User: The target is a DUF2383 domain-containing protein from Eubacteriales.

Target sequence: MNEDSIRLLKEVNSGCKNATDSFGQVMEFVRDEKLKNLIDEYNKKHVKIGDECHQMLNDYGKDEKDPPTVAKAMMWFTTEVKMLMDDDDSHIAKLLADGCNMGMQSLNKYMNEFEKAGQEEVNLASRLVDIESELYDKLMPYM

Starting minibinder: MKKISAQDLFELKKFKNYAIDALTGDGGIEKLEYNYKEARKNIDNEKAKKVLERMYEFVLEEMEQ

Predicted complex (target, then binder):
């Protein structure tokens, strides 16, 4: 696998992790059940793309436990960010929709930059762009 | 009373990744400070800026053990 393919897959995976982190951070503040179901559905789609990235990178076998300081930091940062949330479904929808736009722009920028990336890697990035576009459209009724 | 924006959240998550790199030895204090200053410029929400600052201070304290 060439270097551009590796770089593209790492950015796709990073996008998936950022998205699933966001979904997890906002979920407990969402009131509308249909909005909860939408977020859960798209969380699963991001997890699937992330898993496909790991398979293509062949990095599942790295079983390094996080040092205690990293685990402590991750828990603390998660708590601090959750303190910034509110239970306003319209605001949550706007946060997620803006995130979709940012994600689509970043993925297209990377596909343009990583010109030698293989077709399979480009296809996976394009699938994530489609997922972001679909979620963006489905968030509009909650704005 | 400004609500947090998607840009604010993005900057915090990006800095979180730099912070983890510093704690695992993949980055140094100078790189962490540079990234903190850049993130701070791009965050508009005052509460989010304080969260960023606390993240930075947390990492510095852990690295000075």
């Amino acid at each position: 696998m060439n270097e551009d393919s590796i770089r593209l897959l790492k950015e796709v995976n990073s996008g998936c992790k950022n998205a699933t982190d966001s979904f997890g951070q906002v979920m407990e503040f969402v009131r509308d059940e249909k909005l909860k179901n939408l977020i859960d559905e798209y969380n699963k789609k991001h997890v699937k793309i992330g898993d496909e990235c790991h398979q293509m990178l062949n990095d599942y076998g790295k079983d390094e436990k996080d040092p205690p300081t990293v685990a402590k930091a991750m828990m603390w940062f998660t708590t601090e960010v959750k303190m910034l949330m509110d239970d306003d479904d319209s605001h949550i929808a706007k946060l997620l929709a803006d995130g979709c736009n940012m994600g689509m722009q970043s993925l297209n920028k990377y596909m343009n930059e990583f010109e030698k990336a293989g077709q399979e890697e480009v296809n996976l990035a394009s699938r994530l762009v489609d997922i972001e576009s679909e979620l963006y459209d489905k968030l509009m009724p909650y704005m | 009373m400004k609500k947090i924006s998607a840009q604010d959240l993005f900057e915090l998550k990006k800095f979180k990744n730099y912070a983890i790199d510093a704690l695992t030895g993949d980055g140094g204090i100078e790189k962490l400070e540079y990234n903190y200053k850049e993130a701070r410029k791009n965050i508009d929400n005052e509460k989010a800026k304080k969260v960023l600052e606390r993240m930075y201070e947390f990492v510095l304290e852990e690295m000075e053990q």

Advisor: All the structures and binding outcomes that follow are computed predictions, not measurements.

User: In the first trial, does K3P weaken binding?

Advisor: Yes, it is predicted to. The binder's loop residue Lys3 forms salt bridges with target Asp86 and Asp88 and rests against His91. Proline keeps only the histidine contact, and binder Ile4 loses target Leu95. The acidic pair probably favors a positive partner, though proline may also constrain the loop. Lys3 stays.

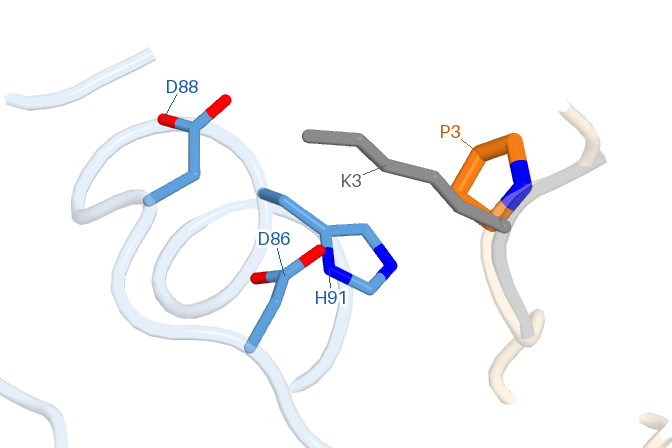
K3P beside target Asp86, Asp88 and His91, with the old side chain gray, the new one orange and target residues blue. Here and below, any dashes link polar atoms that lie close in one sampled model; the description keeps to bonds found in a majority of the models.

User: Does L23M+E62D strengthen or weaken the complex with the target?

Advisor: It weakens the predicted complex, so neither edit is kept. Binder Leu23 grazes target Thr69, Val70 and Ala73, while binder Glu62 pairs with target Lys72. The shorter aspartate might struggle to reach that lysine, but the variant cannot be placed reliably, and either edit could be responsible.

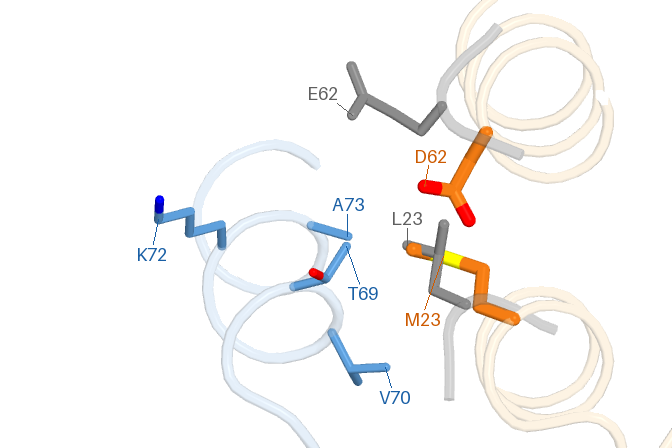
L23M+E62D with target Thr69, Val70, Lys72 and Ala73.

User: Does N17L+R54I give better affinity than the best design so far?

Advisor: No, predicted affinity is poorer, and the starting design stands. Binder Asn17 has no consistent partner, whereas Arg54, in helix 3, lies against target Trp76 and forms a salt bridge with Glu80. Both polar side chains become hydrophobic, but without a dependable model of the new complex, the cause stays open.

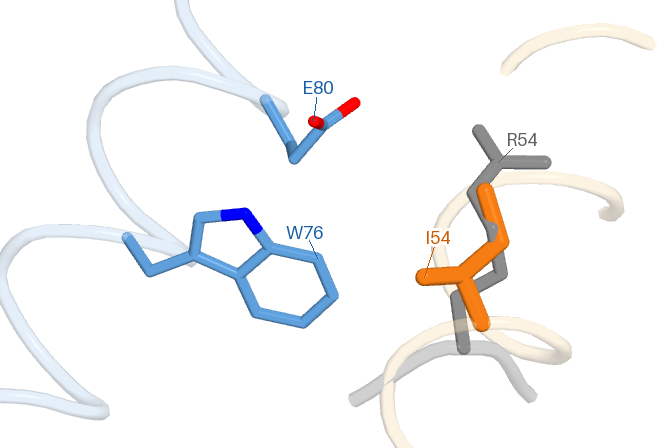
R54I with target Trp76 and Glu80.

User: Does binding survive T24R intact?

Advisor: Yes, and it is predicted to improve. Thr24, in binder helix 1, only brushes target Val70. Arginine reaches a salt bridge with Asp66 in a target loop, and binder Ile20 gains packing against target Ala73 and Phe77. A long, positive side chain seems to suit this acidic spot. T24R is carried forward.

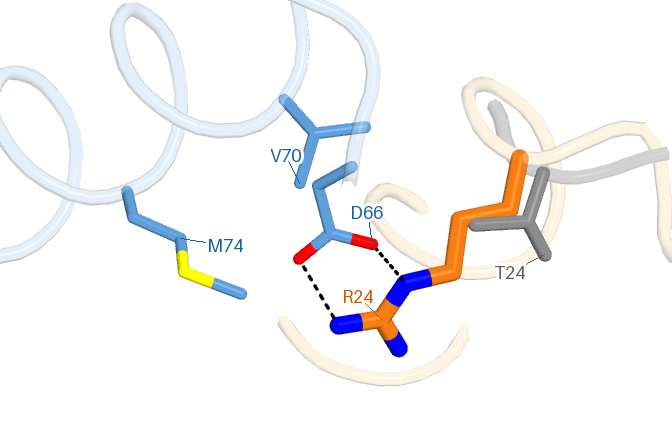
T24R with target Asp66, Val70 and Met74.

User: Say what R54G does to the interaction with the target.

Advisor: Nothing notable; the modelled interaction holds. Glycine gives up the salt bridge to target Glu80 and most contact with Trp76. Elsewhere, binder Arg24 gains target Val70, and binder Ile4 loses target Met85. Arg54 is retained, but its contacts look dispensable, so their loss alone is unlikely to explain N17L+R54I.

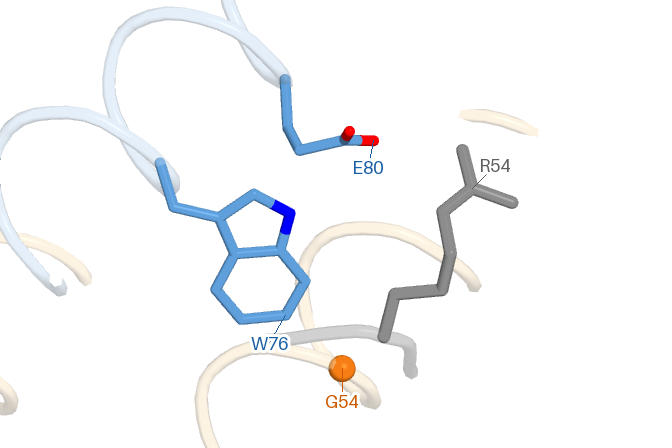
R54G with target Trp76 and Glu80.

User: How would you describe the impact of K3P+I20D on binding?

Advisor: Negative, according to the prediction, and both edits are dropped. Proline again removes the salt bridges to target Asp86 and Asp88. Binder Ile20 covers target Val70, Ala73, Met74 and Phe77, while aspartate reaches only Met74. A charge seems ill suited to that nonpolar patch, but K3P is harmful by itself, so the share due to I20D is unknown.

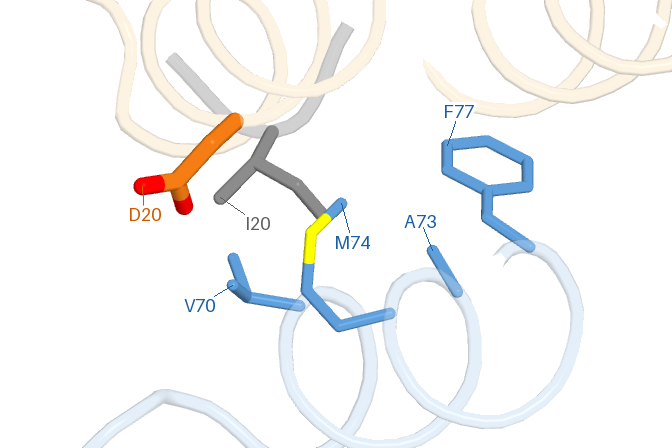
I20D with target Val70, Ala73, Met74 and Phe77.

User: Does L9N+R24N weaken binding?

Advisor: Yes, predicted binding falls sharply. In the best design so far, which stands, Leu9 sits against target Met85 and Arg24 pairs with target Asp66. Asparagine offers neither leucine's hydrophobic surface nor arginine's charge and reach. Both losses may matter, though the variant's placement is uncertain.

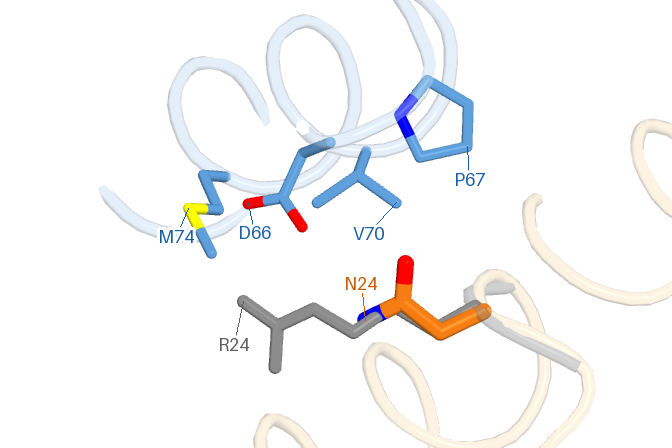
R24N, laid onto the earlier design's pose, with target Asp66, Pro67, Val70 and Met74.

User: Does A48P strengthen or weaken the complex?

Advisor: It greatly weakens the modelled complex, so Ala48 stays. This binder residue only skims target Leu84, and the variant has no trustworthy bound arrangement. With so little contact to lose, the likelier cause is damage to helix 3, since proline lacks the backbone hydrogen that helical bonding needs.

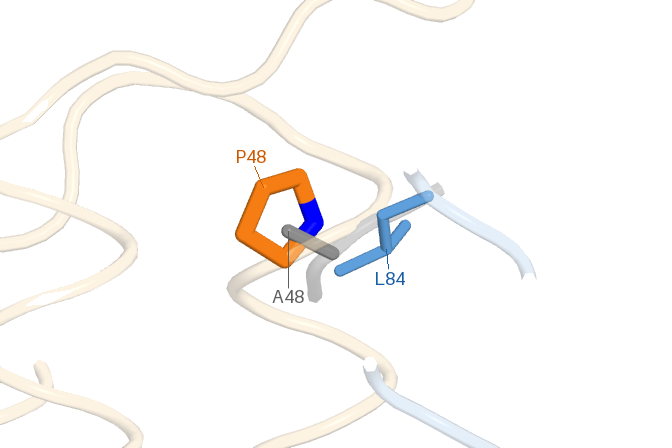
A48P with target Leu84.

User: Does K13N+M55G give better affinity than the best design so far?

Advisor: Yes, far better predicted affinity. Binder Lys13 has a salt bridge to target Asp21 and hydrogen bonds to Ser22 and Gln25. Asparagine keeps the hydrogen bonds and nestles against Asp21. Binder Leu9 now meets target Ser22, and binder Phe10 gains packing and a backbone hydrogen bond with target Asn18.

In helix 3, Met55 leans on target Phe77, which glycine hardly reaches, and binder Ala19, Ile20 and Phe58 also lose that ring. The smaller residues may let helix 1 settle closer around target Asn18, but neither edit can be credited alone. Both are carried forward.

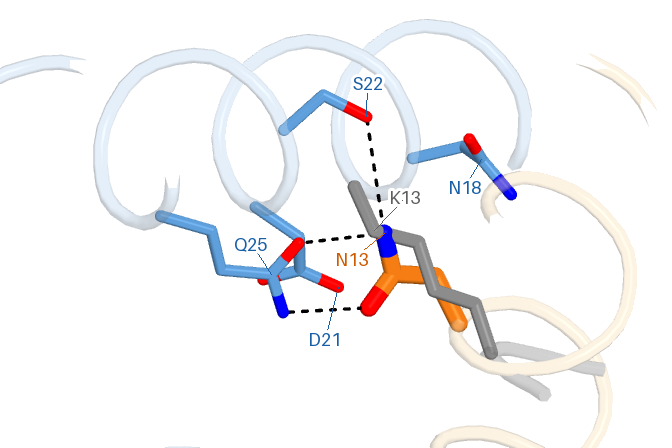
K13N with target Asn18, Asp21, Ser22 and Gln25.

User: Does binding survive Q7M intact?

Advisor: Yes, and the prediction improves. Gln7, in binder helix 1, makes only glancing contact with target Met102, whereas methionine packs against it. A flexible, nonpolar side chain probably matches that neighbor better than a polar amide does. Q7M joins the best design so far.

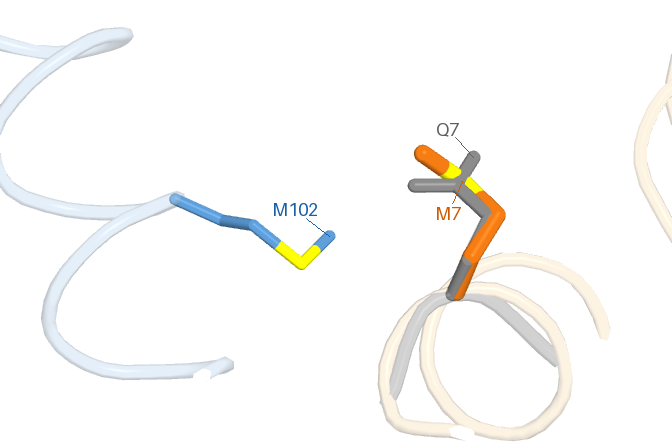
Q7M with target Met102.

User: Say what I4L does to the interaction.

Advisor: Nothing notable; it is expected to hold. Like the binder's Ile4, leucine touches target Leu84 and makes a backbone hydrogen bond to His91, but it trades target Leu95 for Met85. This loop position apparently accepts either hydrophobic shape. Ile4 is retained.

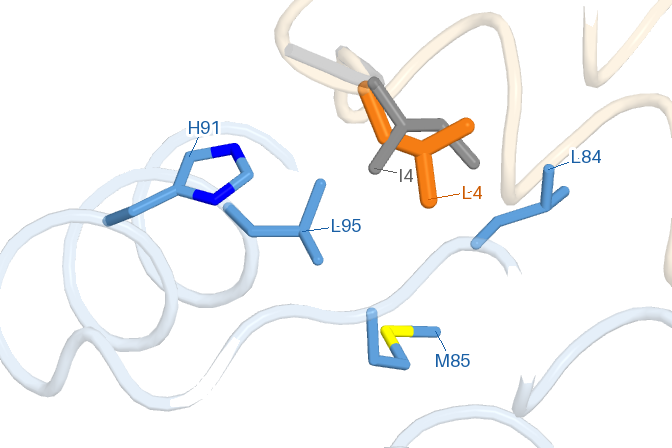
I4L with target Leu84, Met85, His91 and Leu95.

User: How would you describe the impact of D26E on binding?

Advisor: Negligible, going by the prediction, so Asp26 stays. This binder loop residue has no stable partner, while the longer glutamate reaches target Lys62. The new salt bridge may bring little because water competes for the charges and pairing restricts two flexible side chains.

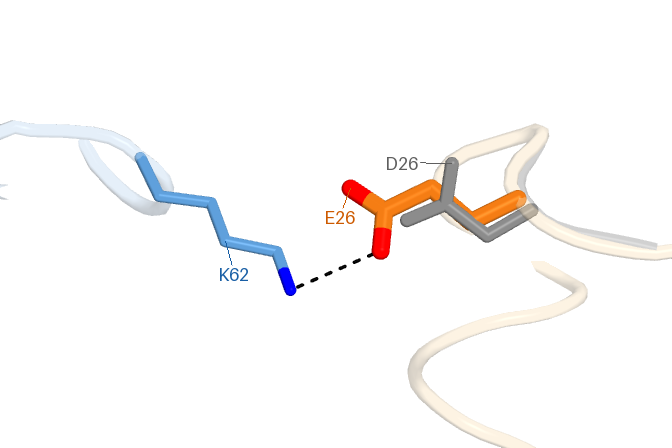
D26E with target Lys62.

User: Does K14P weaken binding?

Advisor: Yes, severely in the prediction, and the edit is discarded. Binder Lys14 scarcely meets target Asn18. Proline packs against it, but binder Phe10 loses its own packing and hydrogen bond there, and binder Leu9 leaves target Ser22. Proline probably distorts helix 1, costing more than its new contact provides.

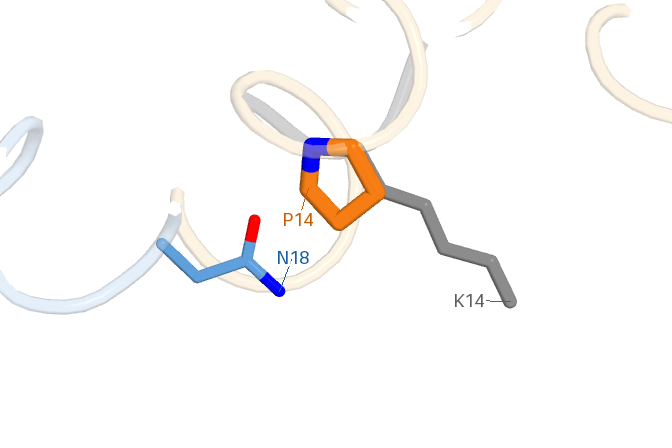
K14P with target Asn18.

User: Does A6R+R24K strengthen or weaken the complex?

Advisor: It weakens the computed complex by a wide margin. Binder Ala6 fits against target Leu95 and Asp98. Arginine adds contact with target Gly99 and Met102 and hydrogen bonds to Asn18 and Ser22, but binder Met7 loses Met102. Lysine at binder position 24 preserves the salt bridge to target Asp66, while binder Ile20 loses target Ala73. Crowding a bulky charge into alanine's space is a plausible cause, though the trial does not separate the edits. Neither is kept.

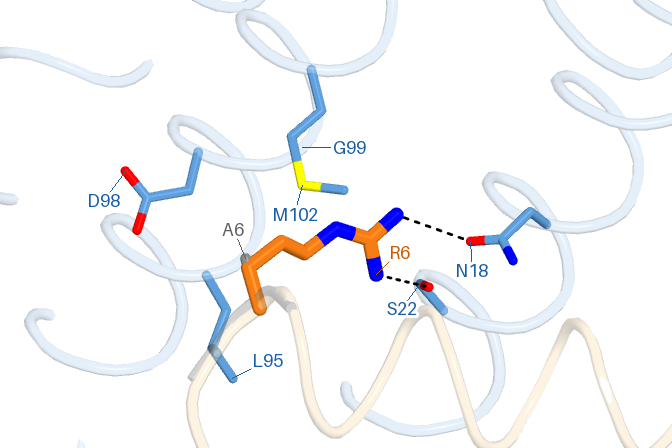
A6R with target Asn18, Ser22, Leu95, Asp98, Gly99 and Met102.

User: Does N17H+D26E give better affinity than the best design so far?

Advisor: No, predicted affinity is about equal, and neither edit is adopted. Binder Asn17 by now forms a hydrogen bond with target Asp21, and histidine preserves it, which may explain the tolerance. Binder Glu26 finds no lasting partner this time, suggesting that its salt bridge is fragile.

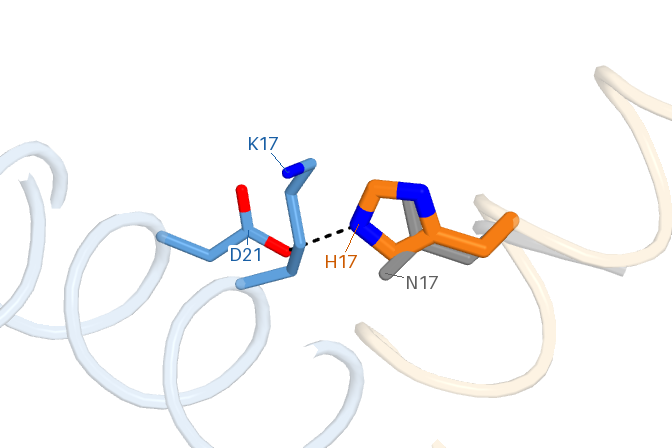
N17H with target Lys17 and Asp21.

User: Does binding survive I20A intact?

Advisor: Yes, it is predicted to remain intact. Alanine keeps target Met74 but lets go of Val70 and Ala73. New packing may compensate: binder Leu12, Lys16 and Arg24 pick up target Val81, Met74 and Val70, respectively. Ile20 stays, although its bulk seems unnecessary.

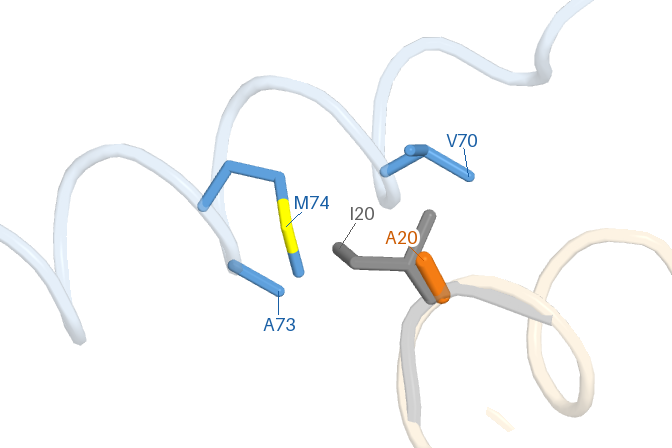
I20A with target Val70, Ala73 and Met74.

User: Say what I4K does to the interaction.

Advisor: It loosens the predicted interaction drastically, so Ile4 remains. That binder residue lies against target Leu84 and Leu95, with a backbone hydrogen bond to His91. The lysine variant cannot be positioned with confidence, but since leucine is tolerated, a charge among these hydrophobic residues is the likely problem.

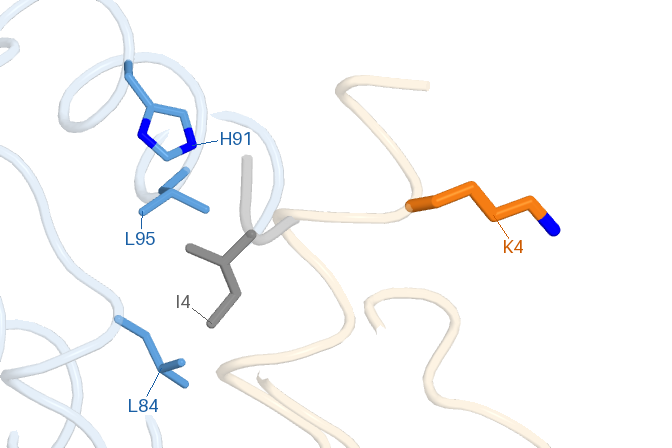
I4K, laid onto the earlier design's pose, with target Leu84, His91 and Leu95.

User: How would you describe the impact of N13D+F58G on binding?

Advisor: Negative, as modelled, and the pair is set aside. Aspartate loses binder Asn13's hydrogen bonds to target Ser22 and Gln25 and puts a negative charge beside Asp21. Glycine removes binder Phe58's packing against target Lys72, Ala73 and Trp76. Binder Leu9 and Phe10 also part from target Ser22 and Asn18. Repulsion, lost packing or both could be responsible.

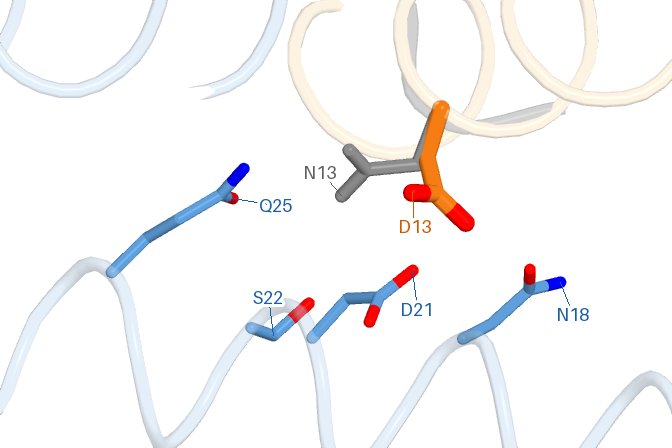
N13D with target Asn18, Asp21, Ser22 and Gln25.

User: Does N13H weaken binding?

Advisor: No, predicted binding looks unaffected. Histidine keeps the contact with target Asp21 and the hydrogen bond to Gln25, and bonds to Asn18 in place of Ser22. That may offset losses elsewhere, including binder Phe10's backbone hydrogen bond. Asn13 stays.

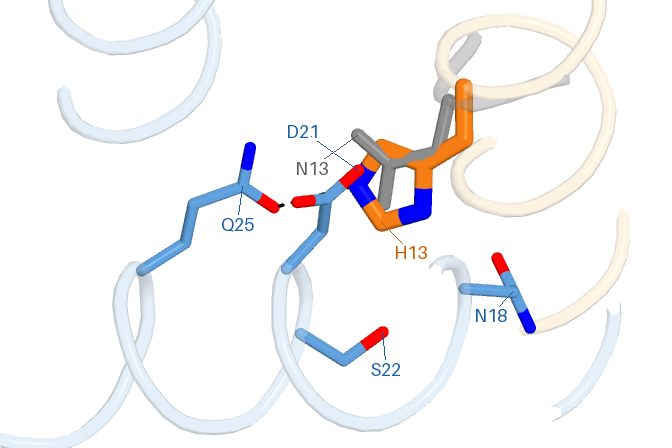
N13H with target Asn18, Asp21, Ser22 and Gln25.

User: Which design is best overall?

Advisor: The one carrying Q7M+K13N+T24R+M55G, which is predicted to bind far better than the start and has a confidently modelled interface.

Final sequence: MKKISAMDLFELNKFKNYAIDALRGDGGIEKLEYNYKEARKNIDNEKAKKVLERGYEFVLEEMEQ

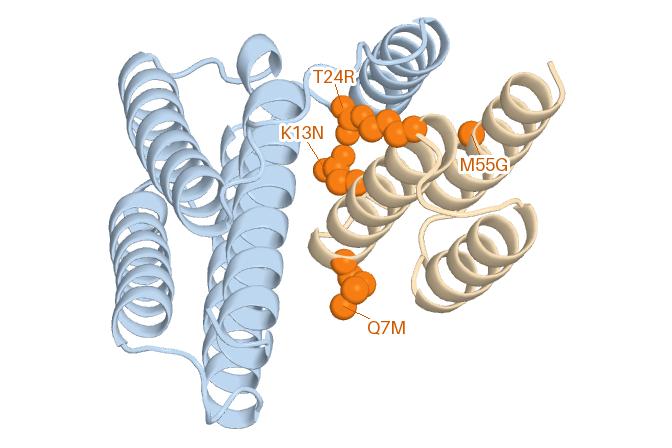
The final complex, with the target pale blue, the binder pale orange and side chains that differ from the start as orange spheres.

User: What does this target want from a binder?

Advisor: The predictions favor an interface carried largely by binder helix 1 and the loop before it. They favor positive side chains at both ends: Lys3 for target Asp86 and Asp88, and Arg24 for target Asp66. Hydrophobic residues suit binder position 4, with isoleucine or leucine against target Leu84, and position 7, with methionine against target Met102.

At binder position 13, asparagine or histidine suits the target's polar patch around Asp21 and Gln25, though asparagine's gain appears only together with Gly55. Paired edits suggest, less firmly, keeping the binder's small Ala6, hydrophobic Leu9, aromatic Phe58 and acidic Glu62. Its Ile20 and Arg54 can each shrink at little predicted cost.

The predictions disfavor proline at binder positions 3, 14 and 48, lysine at 4, and possibly arginine at 6 or aspartate at 13. An added contact does not by itself mean better predicted binding.